The target was the RNA-binding protein KhpA from Bacillota, whose residues appear here without a prefix: MKEMIEVIAKALVTNPDAVTVTETVTERETVLTLHVDPADMGKVIGKQGRIAKAIRTVLKAKAIRDDVRVSLDIE

The starting binder was an antibody Fv, with heavy (H:) and light (L:) chains each numbered sequentially: VH: QVQLVQSGAEMKKPGASVKVSCKASGYTFTSYDIHWVRQAPGQGLEWMGWINKGSGYTNYAQKFQDWVTMTRDTSINTAYMELRLRSDDTAVYYCARNANPITKVYLDDWGQGTLVTVSS VL: DIQMTQSPSFLSASVGDRVTITCRASQGIDDDLAWYQQKPGKAPKLLIYAADELERGVPSRFGGSGSGTEFTLTISSLQPEDFATYYCQQSDDYPVTFGPGTKVEIK

Backbone model:
């Protein structure tokens, strides 16, 4: 799932070298944190949050397939 | 102890603007997004928009697009909401922080609210 | 926009009663639902997040359940300090939207 988020984010941003994804496992869920260059924040969030929602939707579909709980944070 | 302290009540006329401040303490300001929510007298809660913790990227509810501007000053841990007022904008305006990732919003700490009264 | 409804709009109950408040979303929102309590003249207070997770410091008499489009907030034994208005809130899609509120009065 990390790699999927990285590939998507690198395709959306102007500074792909700043893209990293970190994973924190809690009792309830896995939190994936996407880090981007601050100048690229709008490219991964999108107008009205639409890009971030699309990424979350793809992540949720993968999580259902793998029977795990995940959430996405963007910094 | 997390605290969000807002500026005091304002009385304004239609066509004026108001700028409400929200000073944060007790946590790392740049680690949590700030959301703004308003409540007209006797009415429910209405989400206005948010400002991203680090970048300052903003996202507004469509109803407030072109009317509201949200900013922050990370050097003094303060968020601002500026609204160009119409006659129906009388409400208590709250700032609140989002305790969870950007794609889930639950507002775990709220300011005390700022009453903005708009009268002709 | 995702529209949220609540029922009942008002309820009156005695101390010790079990109280149930229902929230419905106009489309599926998974478990992306929060519940807030608001007392007169005060800011809302987060009670429940992720539909069923109790926020730290919230009394265990409060509980949440549901997923998809239907959610409930339950107060297992109503206390005098529980008179308030209760709001549900979804965050599955922007704009974030709240239910219209349920006012709970204590007899």
């Amino acid at each position: 799932m990390k790699e999927m988020i990285e590939v998507i984010a690198k395709a959306l941003v102007t500074n792909p070298d700043a893209v990293t994804v970190t994973e924190t496992v809690t009792e309830r869920e896995t939190v994936l944190t996407l880090h981007v260059d601050p100048a690229d924040m709008g490219k991964v969030i999108g107008k009205q949050g639409r890009i971030a929602k699309a990424i979350r939707t793809v992540l949720k579909a993968k999580a259902i397939r793998d029977d795990v709980r995940v959430s996405l944070d963007i910094e | 102890q997390v605290q969000l302290v807002q500026s005091g009540a304002e009385m304004k006329k239609p066509g004026a603007s108001v700028k409400v401040s929200c000073k944060a303490s007790g946590y790392t300001f740049t680690s949590y997004d700030i959301h703004w929510v308003r409540q007209a007298p006797g009415q429910g809660l209405e989400w206005m928009g948010w400002i991203n913790k680090g970048s300052g990227y903003t996202n507004y509810a469509q109803k407030f697009q072109d009317w509201v501007t949200m900013t922050r000053d990370t050097s003094i841990n303060t968020a601002y909401m500026e609204l160009r007022l119409r006659s129906d904008d009388t409400a208590v305006y709250y700032c609140a922080r989002n305790a969870n990732p950007i794609t889930k919003v639950y507002l775990d700490d709220w300011g005390q609210g700022t009453l903005v009264t708009v009268s002709s | 926009d995702i529209q949220m409804t609540q029922s009942p709009s008002f309820l009156s109950a005695s101390v010790g009663d079990r109280v149930t408040i229902t929230c419905r979303a106009s489309q599926g929102i998974d478990d992306d639902l929060a519940w807030y309590q608001q007392k007169p003249g005060k800011a809302p207070k987060l009670l429940i997040y992720a539909a069923d997770e109790l926020e730290r410091g919230v009394p265990s008499r409060f509980g949440g359940s549901g997923s998809g489009t239907e959610f409930t907030l339950t107060i297992s034994s109503l206390q005098p300090e529980d008179f308030a208005t209760y709001y549900c809130q979804q965050s599955d899609d922007y704009p974030v939207t709240f239910g219209p509120g349920t006012k709970v009065e204590i007899k």

All structures and binding outcomes were computed predictions rather than measurements.

In the first trial, H:Y106R + L:Y94F was predicted to be inconsequential for binding. Neither side chain at H:106 held a steady contact, and L:Phe94 lay against Gln48 and Gly49 as the tyrosine had, suggesting that the hydroxyl was dispensable. The starting design remained the incumbent, the best design so far.

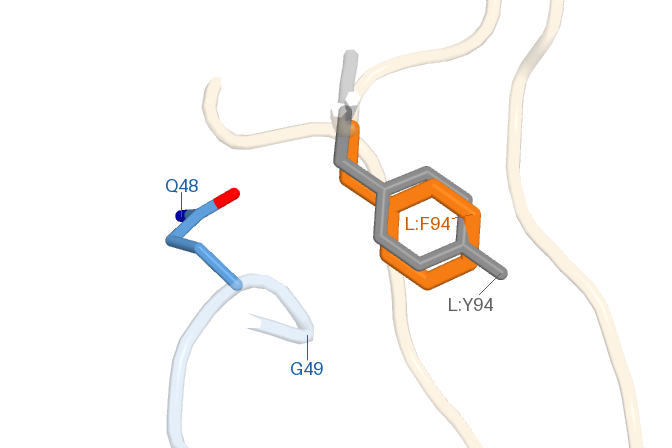
L:Y94F is shown beside Gln48 and Gly49, with the old side chain gray, the new one orange and target residues blue. Dashes in these pictures mark polar contacts in a single prediction; only those that persist from model to model count as bonds in the text.

The H:Y57N + L:D30W variant was predicted to associate less readily than the incumbent. H:Tyr57 had covered Met41, Gly42 and Ile45 and hydrogen-bonded to the Gly46 backbone, while L:Asp30 had formed a salt bridge with Lys60. Losing either could have mattered, but the variant could not be placed reliably, leaving its contacts unknown.

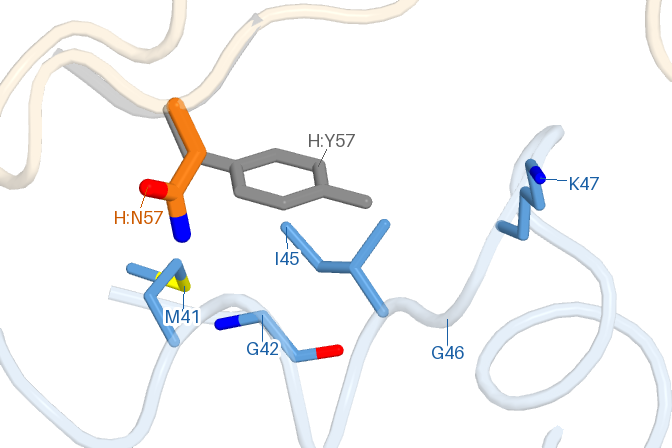
H:Y57N is overlaid on the earlier pose beside Met41, Gly42, Ile45, Gly46 and Lys47.

H:K104R + L:Y94F was evaluated next, and the prediction was favorable, so both substitutions were kept. L:Phe94 preserved the packing on Gln48 and Gly49, whereas H:Arg104, in CDR-H3, gave up the lysine's salt bridge to Glu29 and approached the similarly charged Arg56. The benefit may have arisen indirectly, since the H:Thr103 backbone gained a hydrogen bond to Arg56 and L:Glu53 paired with Arg69.

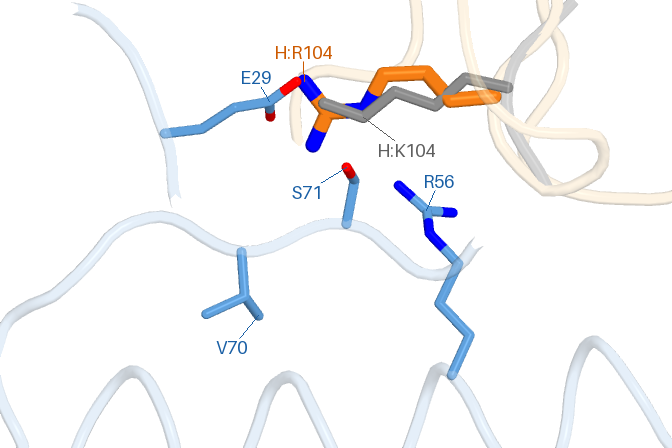
H:K104R is shown with Glu29, Arg56, Val70 and Ser71.

H:N59T seemed to enhance predicted affinity and was carried forward. In CDR-H2, the asparagine had only grazed Gly46, Gln48 and Gly49, but the threonine settled against Gln48. The neighboring H:Tyr60 backbone also gained a hydrogen bond to Gln48, suggesting that the compact, branched side chain fitted this target loop better.

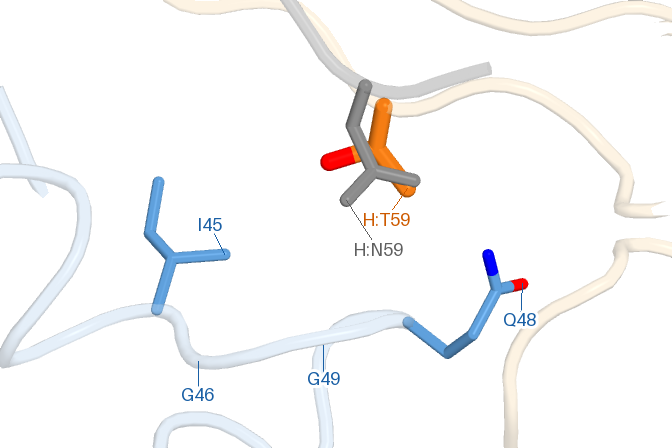
H:N59T is shown with Ile45, Gly46, Gln48 and Gly49.

Applied to this binder, H:N100R + H:Y106R yielded tighter predicted binding and a new incumbent. H:Asn100 had scarcely reached Glu29, whereas the longer, positive H:Arg100 formed salt bridges with Asp73 and Glu75 on a target strand. H:Arg106 again found no steady partner, making the new bridges the likelier explanation, although neither substitution was tested alone.

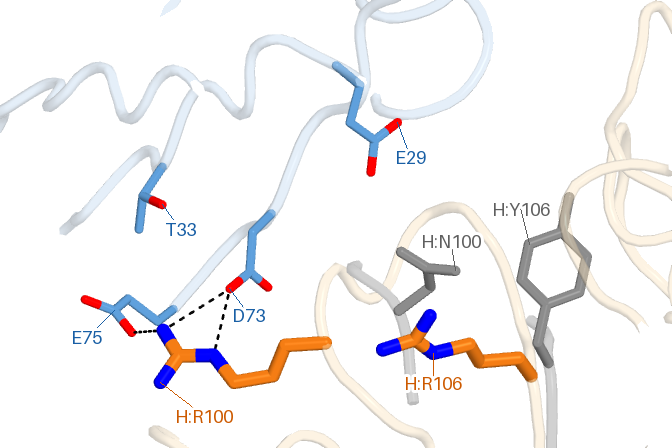
H:N100R + H:Y106R is shown with Glu29, Thr33, Asp73 and Glu75.

Due to H:N52A + H:R104K, the modelled interaction was undermined. H:Asn52 had rested on Met41 and hydrogen-bonded to the Ile74 backbone; alanine lacked that bond and hardly met Met41. A backbone hydrogen bond between H:Thr103 and Leu72 also disappeared. H:Arg104 had by now paired with Glu29, and lysine did likewise, so the clearer local loss lay at H:52.

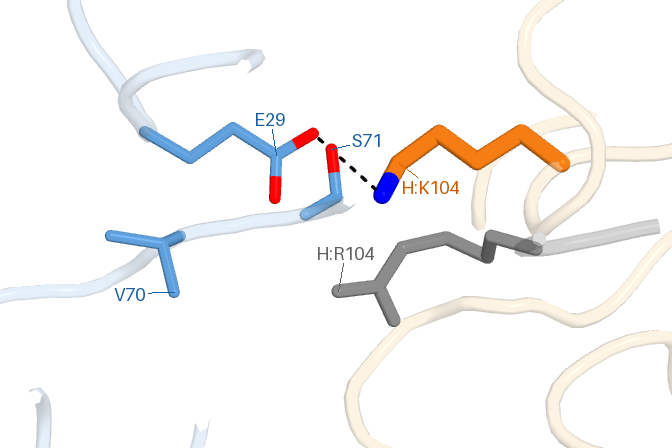
H:R104K is shown with Glu29, Val70 and Ser71.

For binding to the target, L:D31P was predicted to be harmful. The CDR-L1 aspartate had formed a salt bridge with Arg69, which proline could only lean against. The adjacent bridge from L:Asp30 to Lys60 was also lost, so proline may have constrained the loop as well as removing a useful charge.

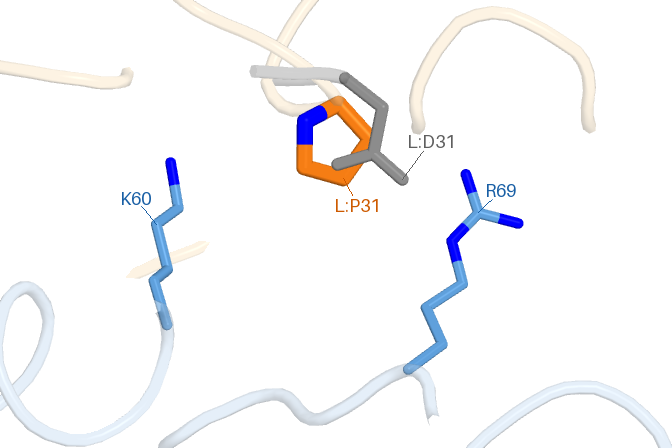
L:D31P is shown with Lys60 and Arg69.

The H:R100L + H:I102R variant was expected to associate less readily than the incumbent. Leucine could not maintain the salt bridges to Asp73 and Glu75, and arginine did not reproduce the packing of H:Ile102 on Asp73 and Ile74. Neither new residue engaged the target steadily, suggesting that the placement of charged and nonpolar groups along CDR-H3 mattered.

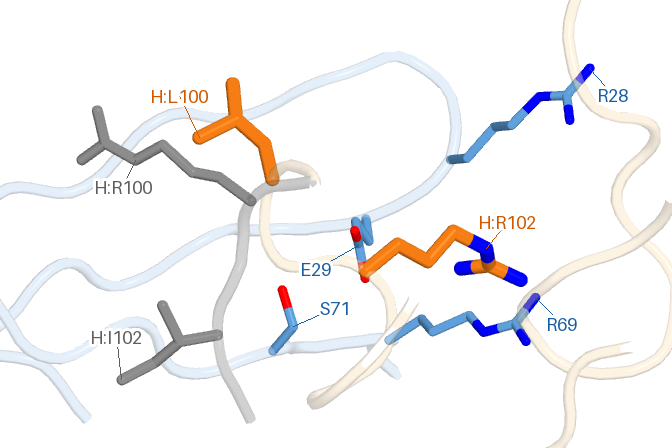
H:R100L + H:I102R is shown near Arg28, Glu29, Arg69 and Ser71, with the old binder overlaid on the new pose.

When H:W50F + L:S91T was evaluated, the prediction was unfavorable. H:Trp50 had packed against Ile45, which the smaller phenylalanine no longer held steadily. Serine and threonine at L:91 both merely brushed Arg56, but the L:Asp92 backbone lost its hydrogen bond to Arg56 and L:Asp93 its packing on Lys53, so either substitution could have contributed.

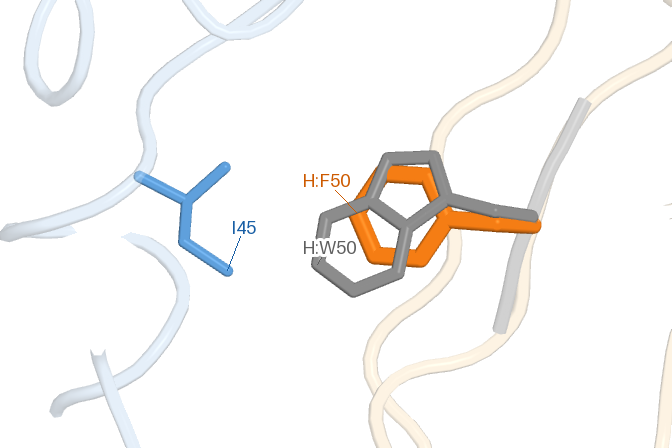
H:W50F is shown beside Ile45.

H:K53N + L:D92Y appeared to enhance computed affinity, and both substitutions entered the incumbent. H:Asn53 surrendered a salt bridge to Asp73, while L:Tyr92 exchanged bridges to Lys53, Arg56 and Lys60 for packing on Lys53. Those losses did not explain an improvement. Compensation may have come from an aromatic ring against the lysine's aliphatic stem, or from new contacts of H:Tyr57 with the Gly46 backbone, H:Arg100 with Asp73 and H:Thr103 with Ile74.

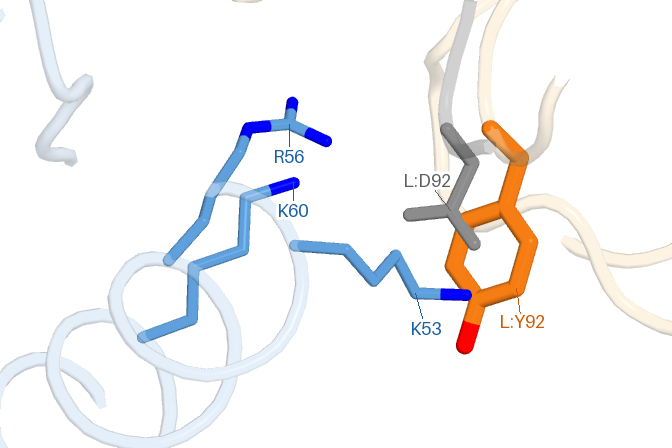
L:D92Y is shown with Lys53, Arg56 and Lys60.

Applied to that design, L:Y49F + L:E53K yielded a looser predicted binder. Framework position L:49 made no steady contact with either ring. In CDR-L2, the charge reversal removed packing and a salt bridge with Arg28 and placed L:Lys53 near Arg69. This mismatch plausibly outweighed the gains elsewhere, including a bridge from L:Asp52 to Arg69.

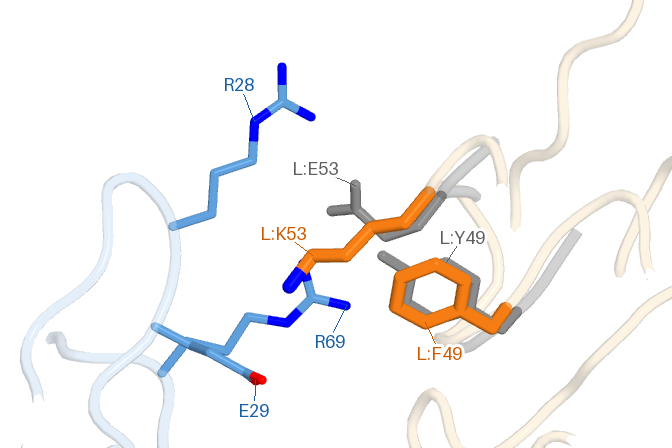
L:Y49F + L:E53K is shown with Arg28, Glu29 and Arg69.

With H:I102M + L:Y49Q, the modelled interaction was severely undermined. Methionine retained the backbone hydrogen bond to Asp73 but not the isoleucine's packing on Ile74, and H:Asn52 lost its packing on Met41. A branched side chain may have suited the strand better than a flexible one. L:Gln49, like the tyrosine, had no steady partner, though an indirect effect remained possible.

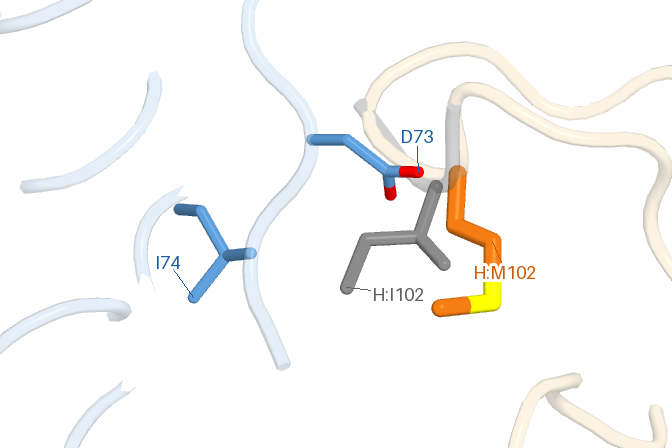
H:I102M is shown with Asp73 and Ile74.

For target binding, H:P101E + L:F94Q was predicted to be very harmful. H:Pro101 had rested on Asp73; glutamate instead met Ser71 and brought negative charge close to Glu29. L:Gln94 kept contact with Gln48 but not Gly49, while H:Thr59 and H:Tyr60 both released Gln48. Repulsion, a less rigid CDR-H3 and poorer loop packing could all have contributed.

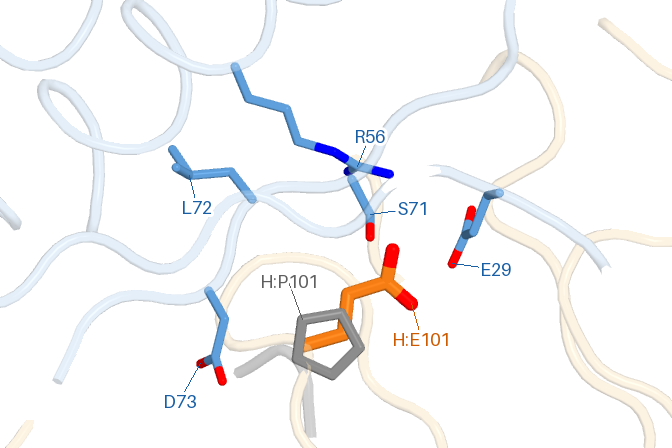
H:P101E is shown with Glu29, Arg56, Ser71, Leu72 and Asp73.

The L:D32Q + L:A50E variant was predicted to associate far less readily than the incumbent. Neutral glutamine lost the salt bridge to Arg56, and L:50 traded marginal contact with Arg69 for marginal contact with Arg28. The pose shifted, separating H:Trp50 from Ile45 and both H:Asn52 and H:Ser55 from Met41. The lost bridge may have helped orient the binder, or the larger glutamate may have displaced it.

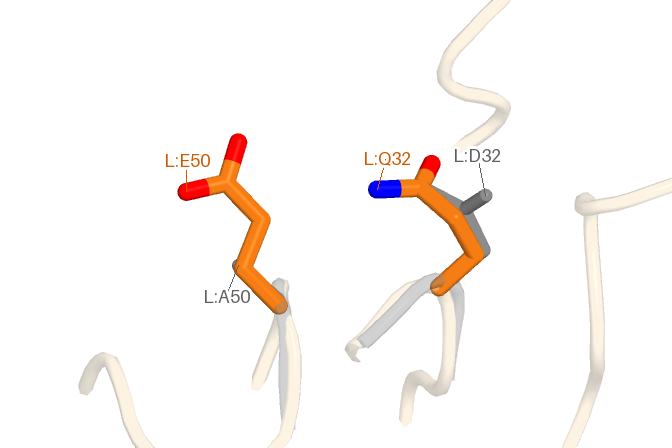
L:D32Q + L:A50E is shown with the old binder overlaid on the new pose and no target residue near enough to draw.

H:Y57H + H:R104Q was evaluated, and the prediction was strongly unfavorable. The smaller histidine still met Gly42 but lost Ile45 and the hydrogen bond to Gly46. Glutamine removed the positive charge near Arg56, Lys60 and Arg69, but also the bridge to Glu29. Any relief of repulsion was apparently too small to offset these losses.

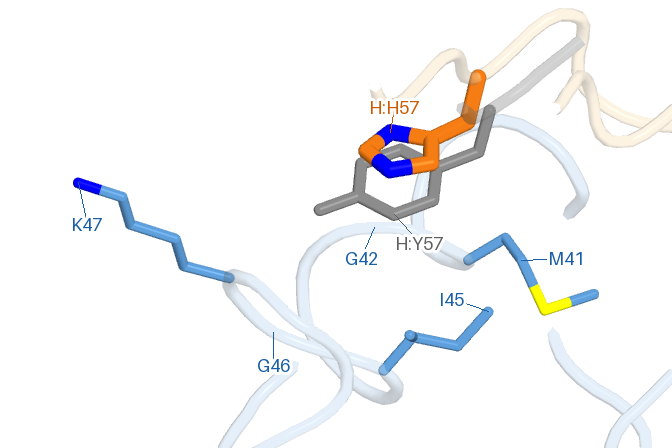
H:Y57H is shown with Met41, Gly42, Ile45, Gly46 and Lys47.

L:D30S seemed to diminish predicted affinity. Serine still reached Lys60, but through a hydrogen bond in place of the aspartate's salt bridge. Because this substitution stood alone, it suggested that a neutral polar group could not replace the charge here.

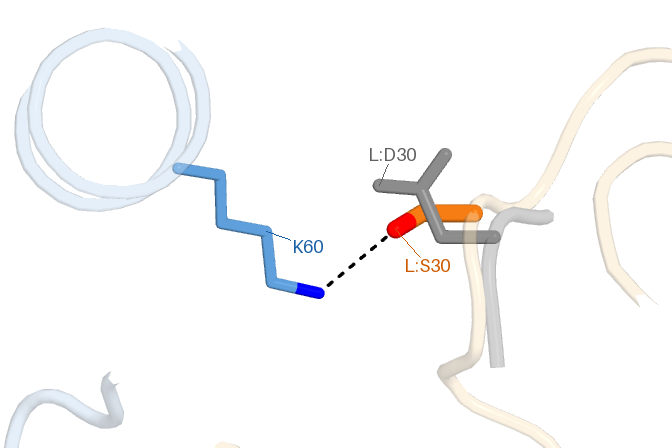
L:D30S is shown beside Lys60.

The best design overall carried H:K53N + H:N59T + H:N100R + H:K104R + H:Y106R + L:D92Y + L:Y94F. It was predicted to bind far better than the starting design, through a confidently modelled interface.

Its sequence was: VH: QVQLVQSGAEMKKPGASVKVSCKASGYTFTSYDIHWVRQAPGQGLEWMGWINNGSGYTTYAQKFQDWVTMTRDTSINTAYMELRLRSDDTAVYYCARNARPITRVRLDDWGQGTLVTVSS VL: DIQMTQSPSFLSASVGDRVTITCRASQGIDDDLAWYQQKPGKAPKLLIYAADELERGVPSRFGGSGSGTEFTLTISSLQPEDFATYYCQQSYDFPVTFGPGTKVEIK

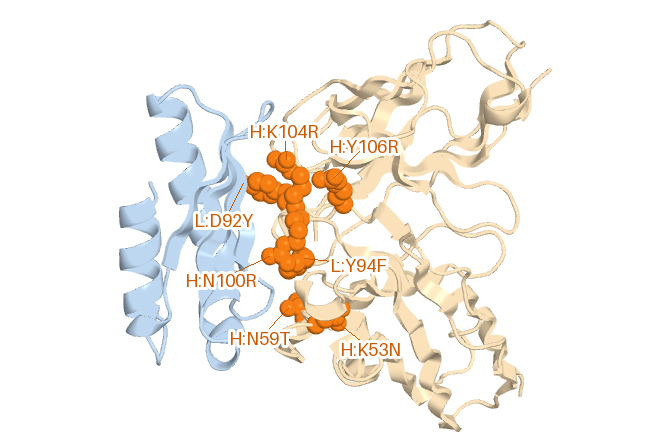
The final complex is shown with the target pale blue, the binder pale orange and side chains differing from the start as orange spheres.

Taken together, the predictions favored a binder matched to three surfaces of KhpA, although paired substitutions left many individual roles inferred. Along the strand bearing Asp73, Ile74 and Glu75, they favored a long positive side chain at H:100, proline at H:101 and a branched hydrophobe at H:102, with arginine at H:104 near Glu29. From Met41 to Gly49, they favored large aromatics at H:50 and H:57, asparagine at H:52, compact threonine at H:59 and an aromatic ring at L:94. Opposite Arg28, Arg56, Lys60 and Arg69, they favored acids at L:30, L:31, L:32 and L:53. Not every salt bridge was needed, since tyrosine at L:92 and asparagine at H:53 were jointly preferred to charged residues. The changes to avoid, by these predictions, were shrinking the CDR-H2 aromatics, neutralizing or reversing the favored light-chain acids, placing an acid near Glu29 and disturbing the CDR-H3 packing on the strand.